# A minibinder sheet against a Bacteroidota DNA repair protein

A phenylalanine on one of the target's helices meets the binder's sheet at the edge of a hydrophobic patch rimmed with charges. The target is a DNA repair protein from Bacteroidota, or possibly one domain of it, and the binder has 64 residues. All structures and binding effects here are computed, not measured.

Target: METLQIQNDLLNISEIKISYQPKFKASERPQISCSKQGYEIMKAYWNVDTIAFQEEFKILLLNRNNRLLGVYHVGTGGMSGVVVDAKLVFCAALKAAASSIMLFHNHPSGNLKPSTADIQITNRLVQIGKFMDMPILDHIIITPDDGYYSFADEGLI

Starting binder: GILRVIRVVEQRDRGTTLWLIILEDEDGREYYVFIRKDKDGNVNIKIYDQYLNQLGSASFTVPQ

Backbone model:
Amino acid sequence: METLQIQNDLLNISEIKISYQPKFKASERPQISCSKQGYEIMKAYWNVDTIAFQEEFKILLLNRNNRLLGVYHVGTGGMSGVVVDAKLVFCAALKAAASSIMLFHNHPSGNLKPSTADIQITNRLVQIGKFMDMPILDHIIITPDDGYYSFADEGLI
Amino acid sequence: GILRVIRVVEQRDRGTTLWLIILEDEDGREYYVFIRKDKDGNVNIKIYDQYLNQLGSASFTVPQ
């Protein structure tokens, strides 16, 4: 009936997109070979205005050569934590043609230790990643301070 | 009850094809169907609820 209004509404619909890549020349994507390198990239990317304020969950998407394809913001929580919408992790990874994923979230409090909920969601995502041959390489917790917790370094992945 | 397909996402990588199918029931609950087909025609399927509890799986081989 109102086809023109429907087309205008569709023109306002935002597409899911990979929102950040570090400023590199198009021919050079950063290569990530360890947890520390992933941490350094994501910490530099992370919004300084929110890292001490609220929990956010983000992912790095990597190609077969472990080069960065993009960063995707999965979710924002309140002061008591973030609920991870797991379909968005794998939707983003599939759309980007990623070969592997690194998970990140921040603890505004400065506490680096993962919660039970952090461990449970990580284990579920890892199992799906293994099934899809799209491994979750790590889950890194960051804070406003220097330093990080790596699930892979601690043997949880 | 009725299930609706909300979204299908596909990726091809080195002869492997991956799918994520998002379903929704009449009450708004979501279900995720992850499918992997390898280059030899082996199909593996895992089905989850929206909280990532596994609900089922299937496997079969597509004839060549």
């Amino acid at each position: 009936m109102e086809t023109l209004q429907i087309q205008n509404d569709l023109l306002n619909i935002s597409e899911i997109k990979i929102s950040y890549q570090p400023k590199f020349k198009a021919s050079e994507r950063p290569q990530i070979s360890c947890s520390k390198q992933g941490y350094e990239i994501m910490k530099a990317y992370w919004n300084v205005d929110t890292i001490a304020f609220q929990e956010e969950f983000k992912i790095l998407l990597l190609n077969r050569n472990n080069r960065l394809l993009g960063v995707y913001h999965v979710g924002t929580g309140g002061m008591s934590g973030v609920v991870v919408d797991a379909k968005l992790v794998f939707c983003a990874a599939l759309k980007a043609a990623a070969s592997s994923i690194m998970l990140f979230h921040n603890h505004p409090s400065g506490n680096l230790k993962p919660s039970t909920a952090d461990i449970q969601i990580t284990n579920r995502l890892v199992q799906i990643g293994k099934f899809m041959d799209m491994p979750i390489l790590d889950h890194i917790i960051i804070t406003p301070d220097d330093g990080y917790y790596s699930f892979a370094d601690e043997g949880l992945i | 009850g009725i299930l609706r397909v909300i979204r299908v996402v596909e990726q091809r990588d080195r002869g492997t094809t991956l799918w994520l199918i998002i379903l929704e029931d009449e009450d708004g609950r979501e279900y995720y169907v992850f499918i992997r087909k390898d280059k030899d025609g082996n199909v593996n399927i895992k089905i989850y609820d929206q909280y990532l509890n596994q609900l089922g799986s299937a496997s079969f081989t597509v004839p060549q």

Mutations are always in the binder. Each mutant is compared with the baseline, the best design so far.

## The hydrophobic patch and its rim

True or false: the p.Val9Ala, p.Glu30Ile, p.Leu52Tyr mutant is predicted to bind less tightly than the baseline. True, by far, and no reliable pose emerges. Val9 lay against target Cys91 and Leu94, Glu30 formed a salt bridge with target Lys87, and Leu52 nestled among target Ala86, Arg124, Leu125 and Ile128. Lost packing, lost charge or crowding could each be responsible.

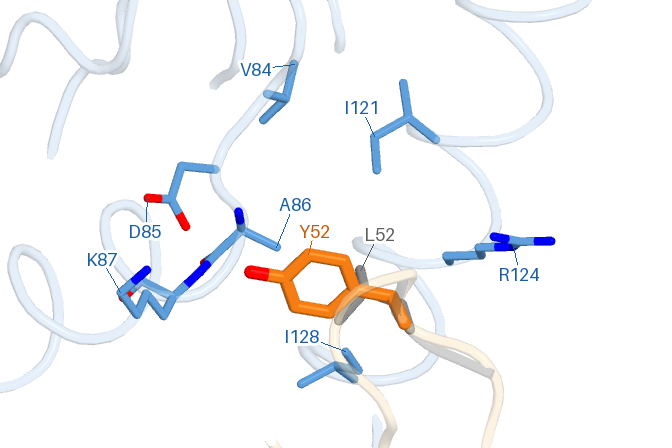
The p.Leu52Tyr mutation is overlaid on the baseline pose, old side chain gray and new orange, with target residues including Ala86, Arg124 and Ile128 in blue. In every panel, a dashed line is a polar contact in that particular model; the text counts only contacts that most of the models share.

Is p.Phe34Tyr affinity-enhancing, affinity-reducing or neutral? Affinity-reducing, the prediction says. On strand 3, either ring contacts target Phe90, Ile128, Phe131 and Met132, but binder Leu52 now loses target Ile128. The added hydroxyl probably suits these nonpolar surroundings poorly.

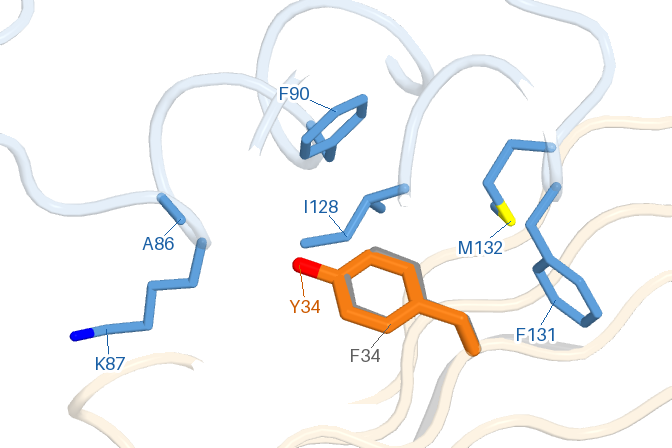
The p.Phe34Tyr site appears among target Phe90, Ile128, Phe131 and Met132.

Would you expect p.Arg14Glu, p.Leu20Pro and p.Tyr32Ile to destabilise the complex? Yes, the predicted loss is large, leaving no credible pose. Arg14, Leu20 and Tyr32 touched target Arg64, Phe90 and Lys87, respectively. Proline lacks the backbone NH used in strand pairing, so damage to strand 2 may outweigh any relief of repulsion between the arginines.

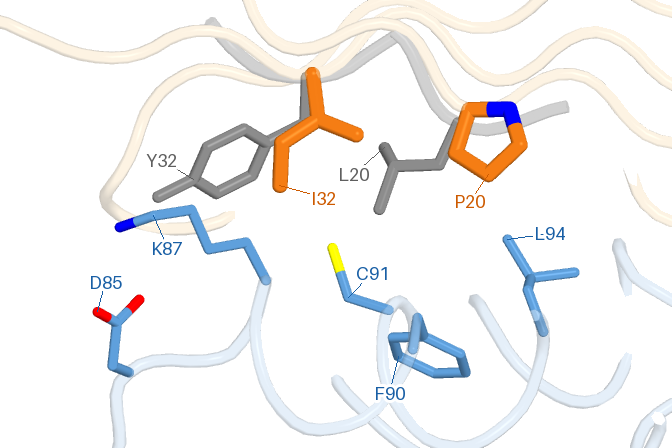
The baseline pose carries p.Leu20Pro and p.Tyr32Ile near target Lys87 and Phe90.

Are p.Arg7His, p.Arg36Glu and p.Lys46Arg together harmful or helpful? Very harmful in the model, which cannot place the binder reliably. Arg7 sat near the like charge of target Lys95, and Lys46 rested on target Phe131. Arg36 paired with target Asp133, so glutamate there may turn attraction into repulsion.

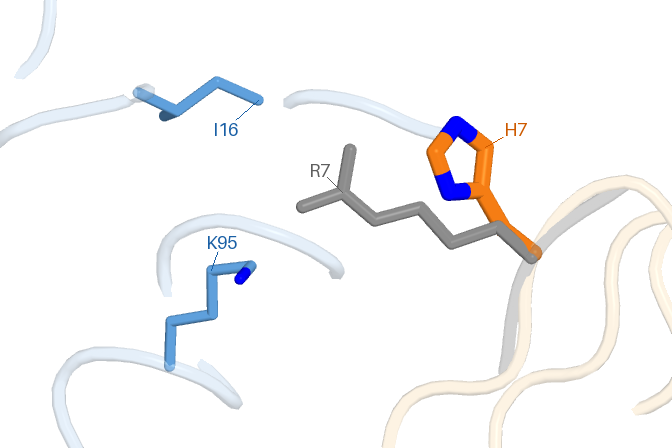
The baseline pose shows p.Arg7His with target Ile16 and Lys95.

Weaker or stronger: the binder with p.Ile22Glu, p.Glu30Asp and p.Tyr32Leu? Weaker, as computed. Glu22 gains a salt bridge to target Lys87, Asp30 keeps its bridge but loses its packing, and Leu32 still touches that lysine. Binder Leu20 adds target Cys91. The extra ion pair may not repay the cost of stripping water from a carboxylate.

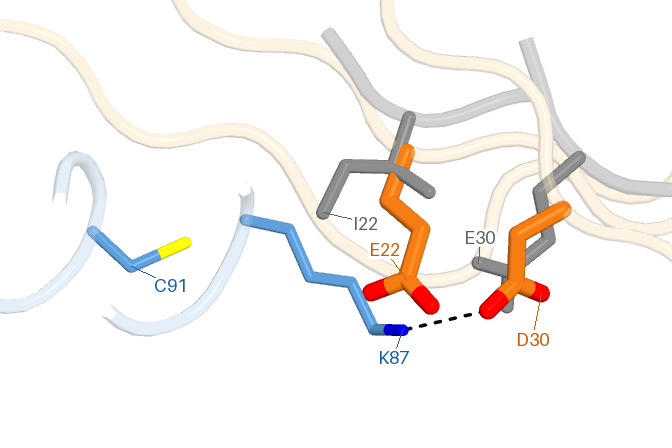
Target Lys87 and Cys91 appear beside p.Ile22Glu and p.Glu30Asp.

True or false: p.Val9Ser, p.Ile35Leu and p.Ile45Phe loosen predicted binding. True, greatly, and the pose becomes uncertain. Serine puts a polar group where Val9 met target Cys91 and Leu94. Both isoleucines only grazed target Phe131, with Ile35 also brushing target Met132, so their replacements might act through the binder's fold.

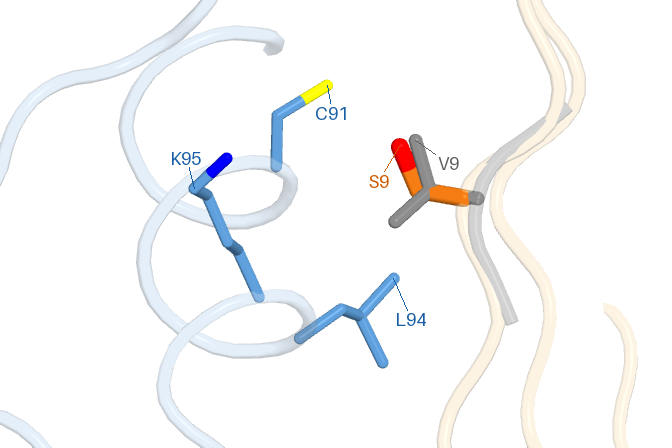
The p.Val9Ser site is shown with target Cys91, Leu94 and Lys95.

How would you classify p.Leu18His, p.Phe34Arg and p.Arg36Met: affinity-enhancing, affinity-reducing or neutral? Strongly affinity-reducing by prediction, with no dependable pose. Leu18 covered target Leu94 and Met132, beside binder Phe34. Polar and charged replacements probably suit this greasy centre badly, and Met36 cannot form the salt bridge to target Asp133.

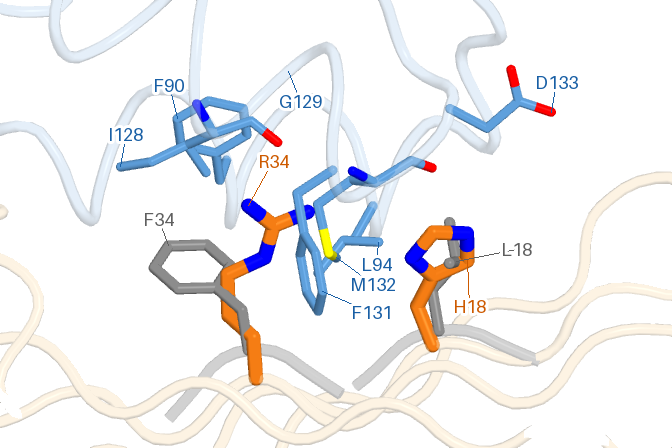
The baseline pose carries p.Phe34Arg and p.Leu18His near target Phe90, Leu94 and Met132.

## Around target Lys87 and Phe131

Would you expect p.Tyr32Lys, p.Ile45Ala and p.Leu52Tyr to destabilise the complex? Yes, severely, according to the model, and no convincing pose remains. Lys32 brings positive charge where tyrosine lay on target Lys87, while Tyr52 may crowd the niche by target Arg124. Ala45 shortens a side chain that scarcely reached target Phe131.

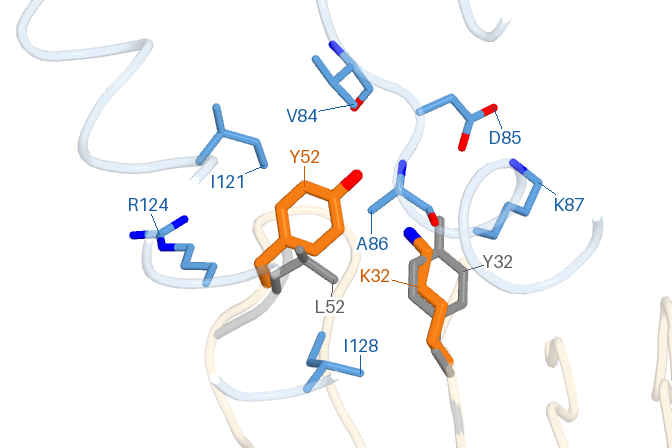
The baseline pose shows p.Leu52Tyr and p.Tyr32Lys with target Ala86, Lys87 and Arg124.

Is combining p.Tyr32Thr, p.Arg36Val and p.Ile45Phe harmful or helpful? It is predicted to be very harmful, and the pose is unresolved. Threonine offers target Lys87 less surface, valine cannot pair with target Asp133, and phenylalanine adds bulk near target Phe131. Their effects cannot be separated.

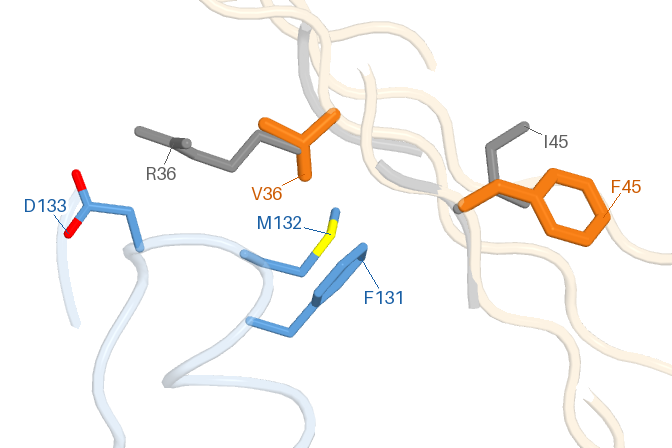
The baseline pose carries p.Arg36Val and p.Ile45Phe beside target Phe131, Met132 and Asp133.

Weaker or stronger: the binder with p.Tyr32Leu alone? Stronger by prediction, and it becomes the baseline. Leu32 keeps target Lys87 and adds target Ala86, while binder Leu20 reaches target Cys91, suggesting a closer fit. The earlier loss with this same leucine therefore probably came from p.Ile22Glu, p.Glu30Asp or both.

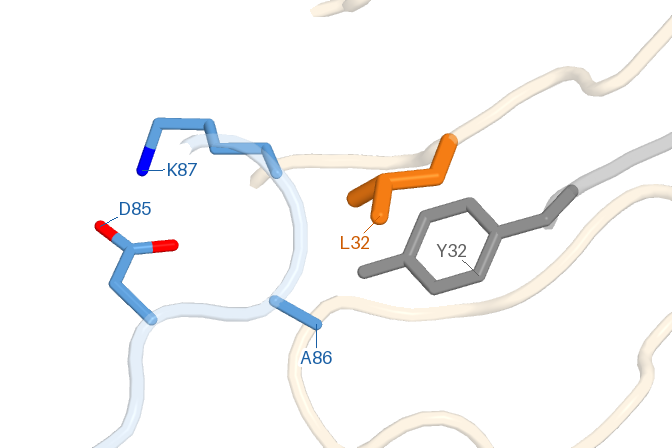
Target Asp85, Ala86 and Lys87 appear around p.Tyr32Leu.

## The first strand

True or false: p.Glu10Leu, p.Leu23Ile and p.Tyr48Phe make the binder hold less tightly. False; predicted binding tightens, and all three join the baseline. Glu10 only skimmed target Leu94, whereas Leu10 settles on target Leu94 and Ala97, plausibly a better hydrophobic match. Position 23 has no steady contact, and Phe48 keeps target Ile128.

The pose also shifts: Val8 takes over from Val9 and Gln11 on target Leu94, Val9 leaves target Cys91, and Arg12 hydrogen-bonds to the backbone of target Ala98 and Asp133. No single mutation can claim the gain.

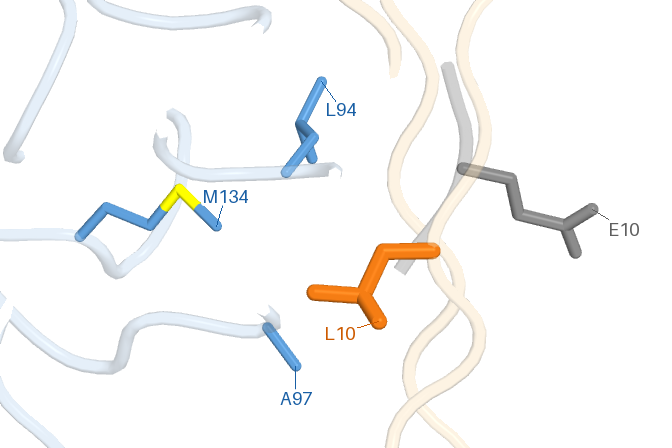
The p.Glu10Leu site appears with target Leu94, Ala97 and Met134, the old binder overlaid on the new pose.

Is the p.Leu10Tyr, p.Arg12Met, p.Leu32Val mutant affinity-enhancing, affinity-reducing or neutral? Sharply affinity-reducing, as modelled. Tyr10 hardly reaches target Leu94 and loses target Ala97, while Met12 gives up arginine's hydrogen bonds. Val32 still meets target Lys87. In the shifted pose, Val9 and Gln11 replace Val8 on target Leu94, suggesting that strand 1 has lost its anchors.

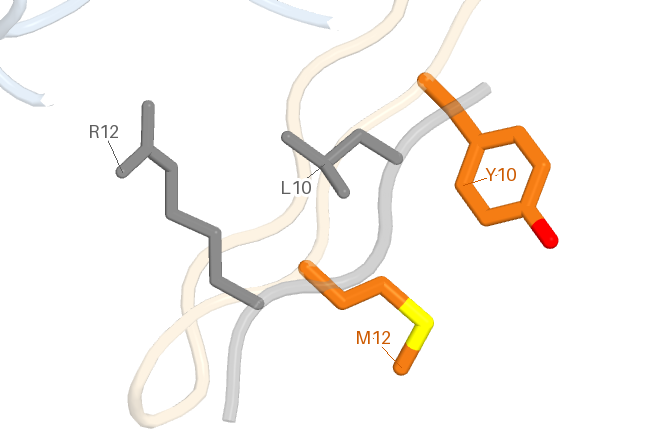
The p.Leu10Tyr and p.Arg12Met sites, with the old binder overlaid on the new pose, have no target residue near enough to draw.

Would you expect p.Ile6Asp, p.Ile21Leu and p.Glu26Ser to destabilise the complex? No, it is predicted to be stabilised, and this mutant becomes the baseline. Position 6 trades packing on target Ile16 for a faint touch on target Leu11, and binder Val8 gains target Cys91. Positions 21 and 26 make no lasting target contact before or after. The contacts do not clearly explain the improvement.

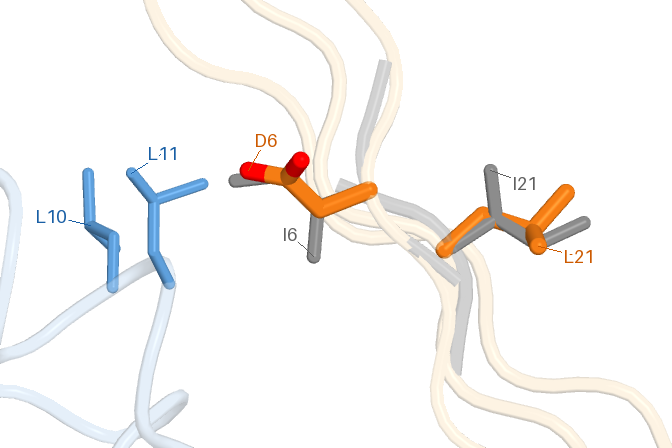
Target Leu10 and Leu11 accompany p.Ile6Asp and p.Ile21Leu, with the old binder overlaid on the new pose.

## Around target Met132

Are p.Leu20Met, p.Phe34Trp and p.Tyr51Asp harmful or helpful? Very harmful by prediction, with no trustworthy pose. Leu20 lay on target Lys87 and Phe90, Phe34 filled the hydrophobic centre, and Tyr51 made a backbone hydrogen bond to target Arg124. Tryptophan may be too bulky, though the other mutations could contribute.

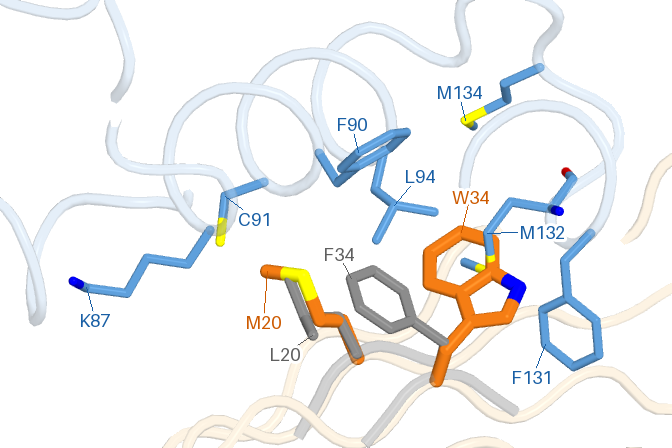
The baseline pose carries p.Phe34Trp and p.Leu20Met near target Phe90, Phe131 and Met132.

Weaker or stronger: the binder with p.Leu18Pro? Far weaker in the model, which finds no settled pose. Proline probably both removes leucine's packing against target Leu94 and Met132 and disrupts strand 2.

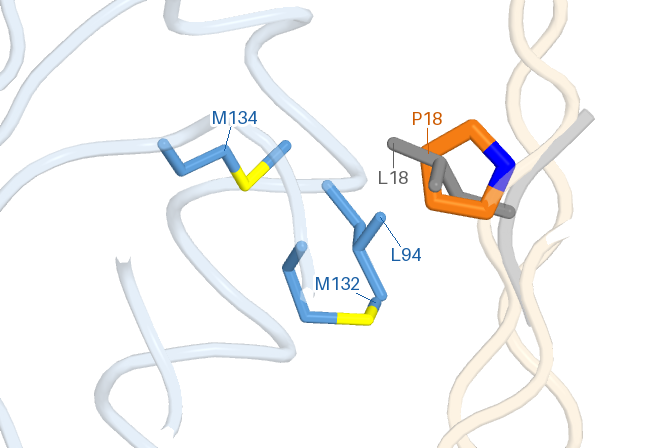
The baseline pose shows p.Leu18Pro with target Leu94, Met132 and Met134.

True or false: p.Arg12Phe, p.Trp19Phe and p.Arg36Ile weaken predicted binding. True, markedly, and the binder's placement is uncertain. Arg12 bonded to the backbone of target Ala98 and Asp133, and Arg36, in this baseline, to that of target Phe131. Nonpolar side chains cannot supply such hydrogen bonds, which may explain the loss. Trp19 only brushed target Met132.

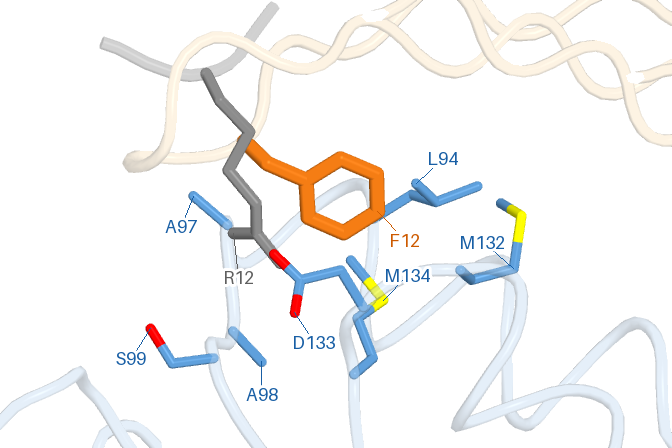
The baseline pose carries p.Arg12Phe near target Ala98 and Asp133.

## The whole interface

The best design carries p.Ile6Asp, p.Glu10Leu, p.Ile21Leu, p.Leu23Ile, p.Glu26Ser, p.Tyr32Leu and p.Tyr48Phe. It is predicted to bind far better than the start, with a confidently modelled interface.

Final binder: GILRVDRVVLQRDRGTTLWLLIIEDSDGREYLVFIRKDKDGNVNIKIFDQYLNQLGSASFTVPQ

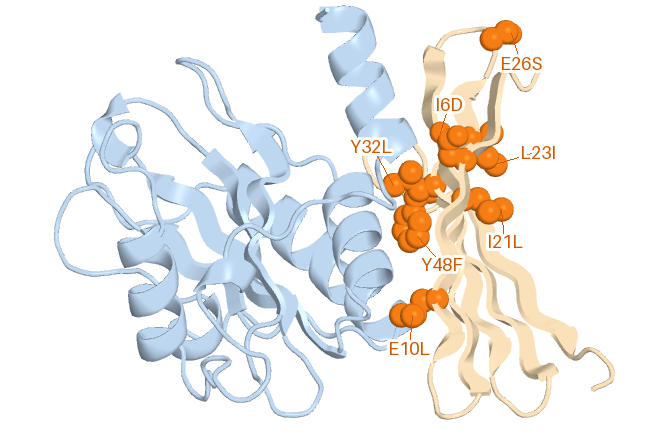
The final complex shows the target in pale blue, the binder in pale orange and its changed side chains as orange spheres.

The predictions favor a hydrophobic sheet face. Phe34 meets target Phe90, Ile128, Phe131 and Met132, flanked by Leu18 and Leu20. Val8 and Leu10 cover target Leu94, while Phe48 and Leu52 cover target Ile128. Around target Lys87, they favor aliphatic Ile22 and Leu32 with a salt bridge from Glu30. At the rim, Arg12 and Arg36 donate hydrogen bonds to the target's backbone.

Single mutations argue against a hydroxyl on binder Phe34 and proline at position 18. Less directly, combined mutations argue against bulkier residues at binder positions 10, 34 and 52, charge in the hydrophobic centre, and replacing either of those rim arginines.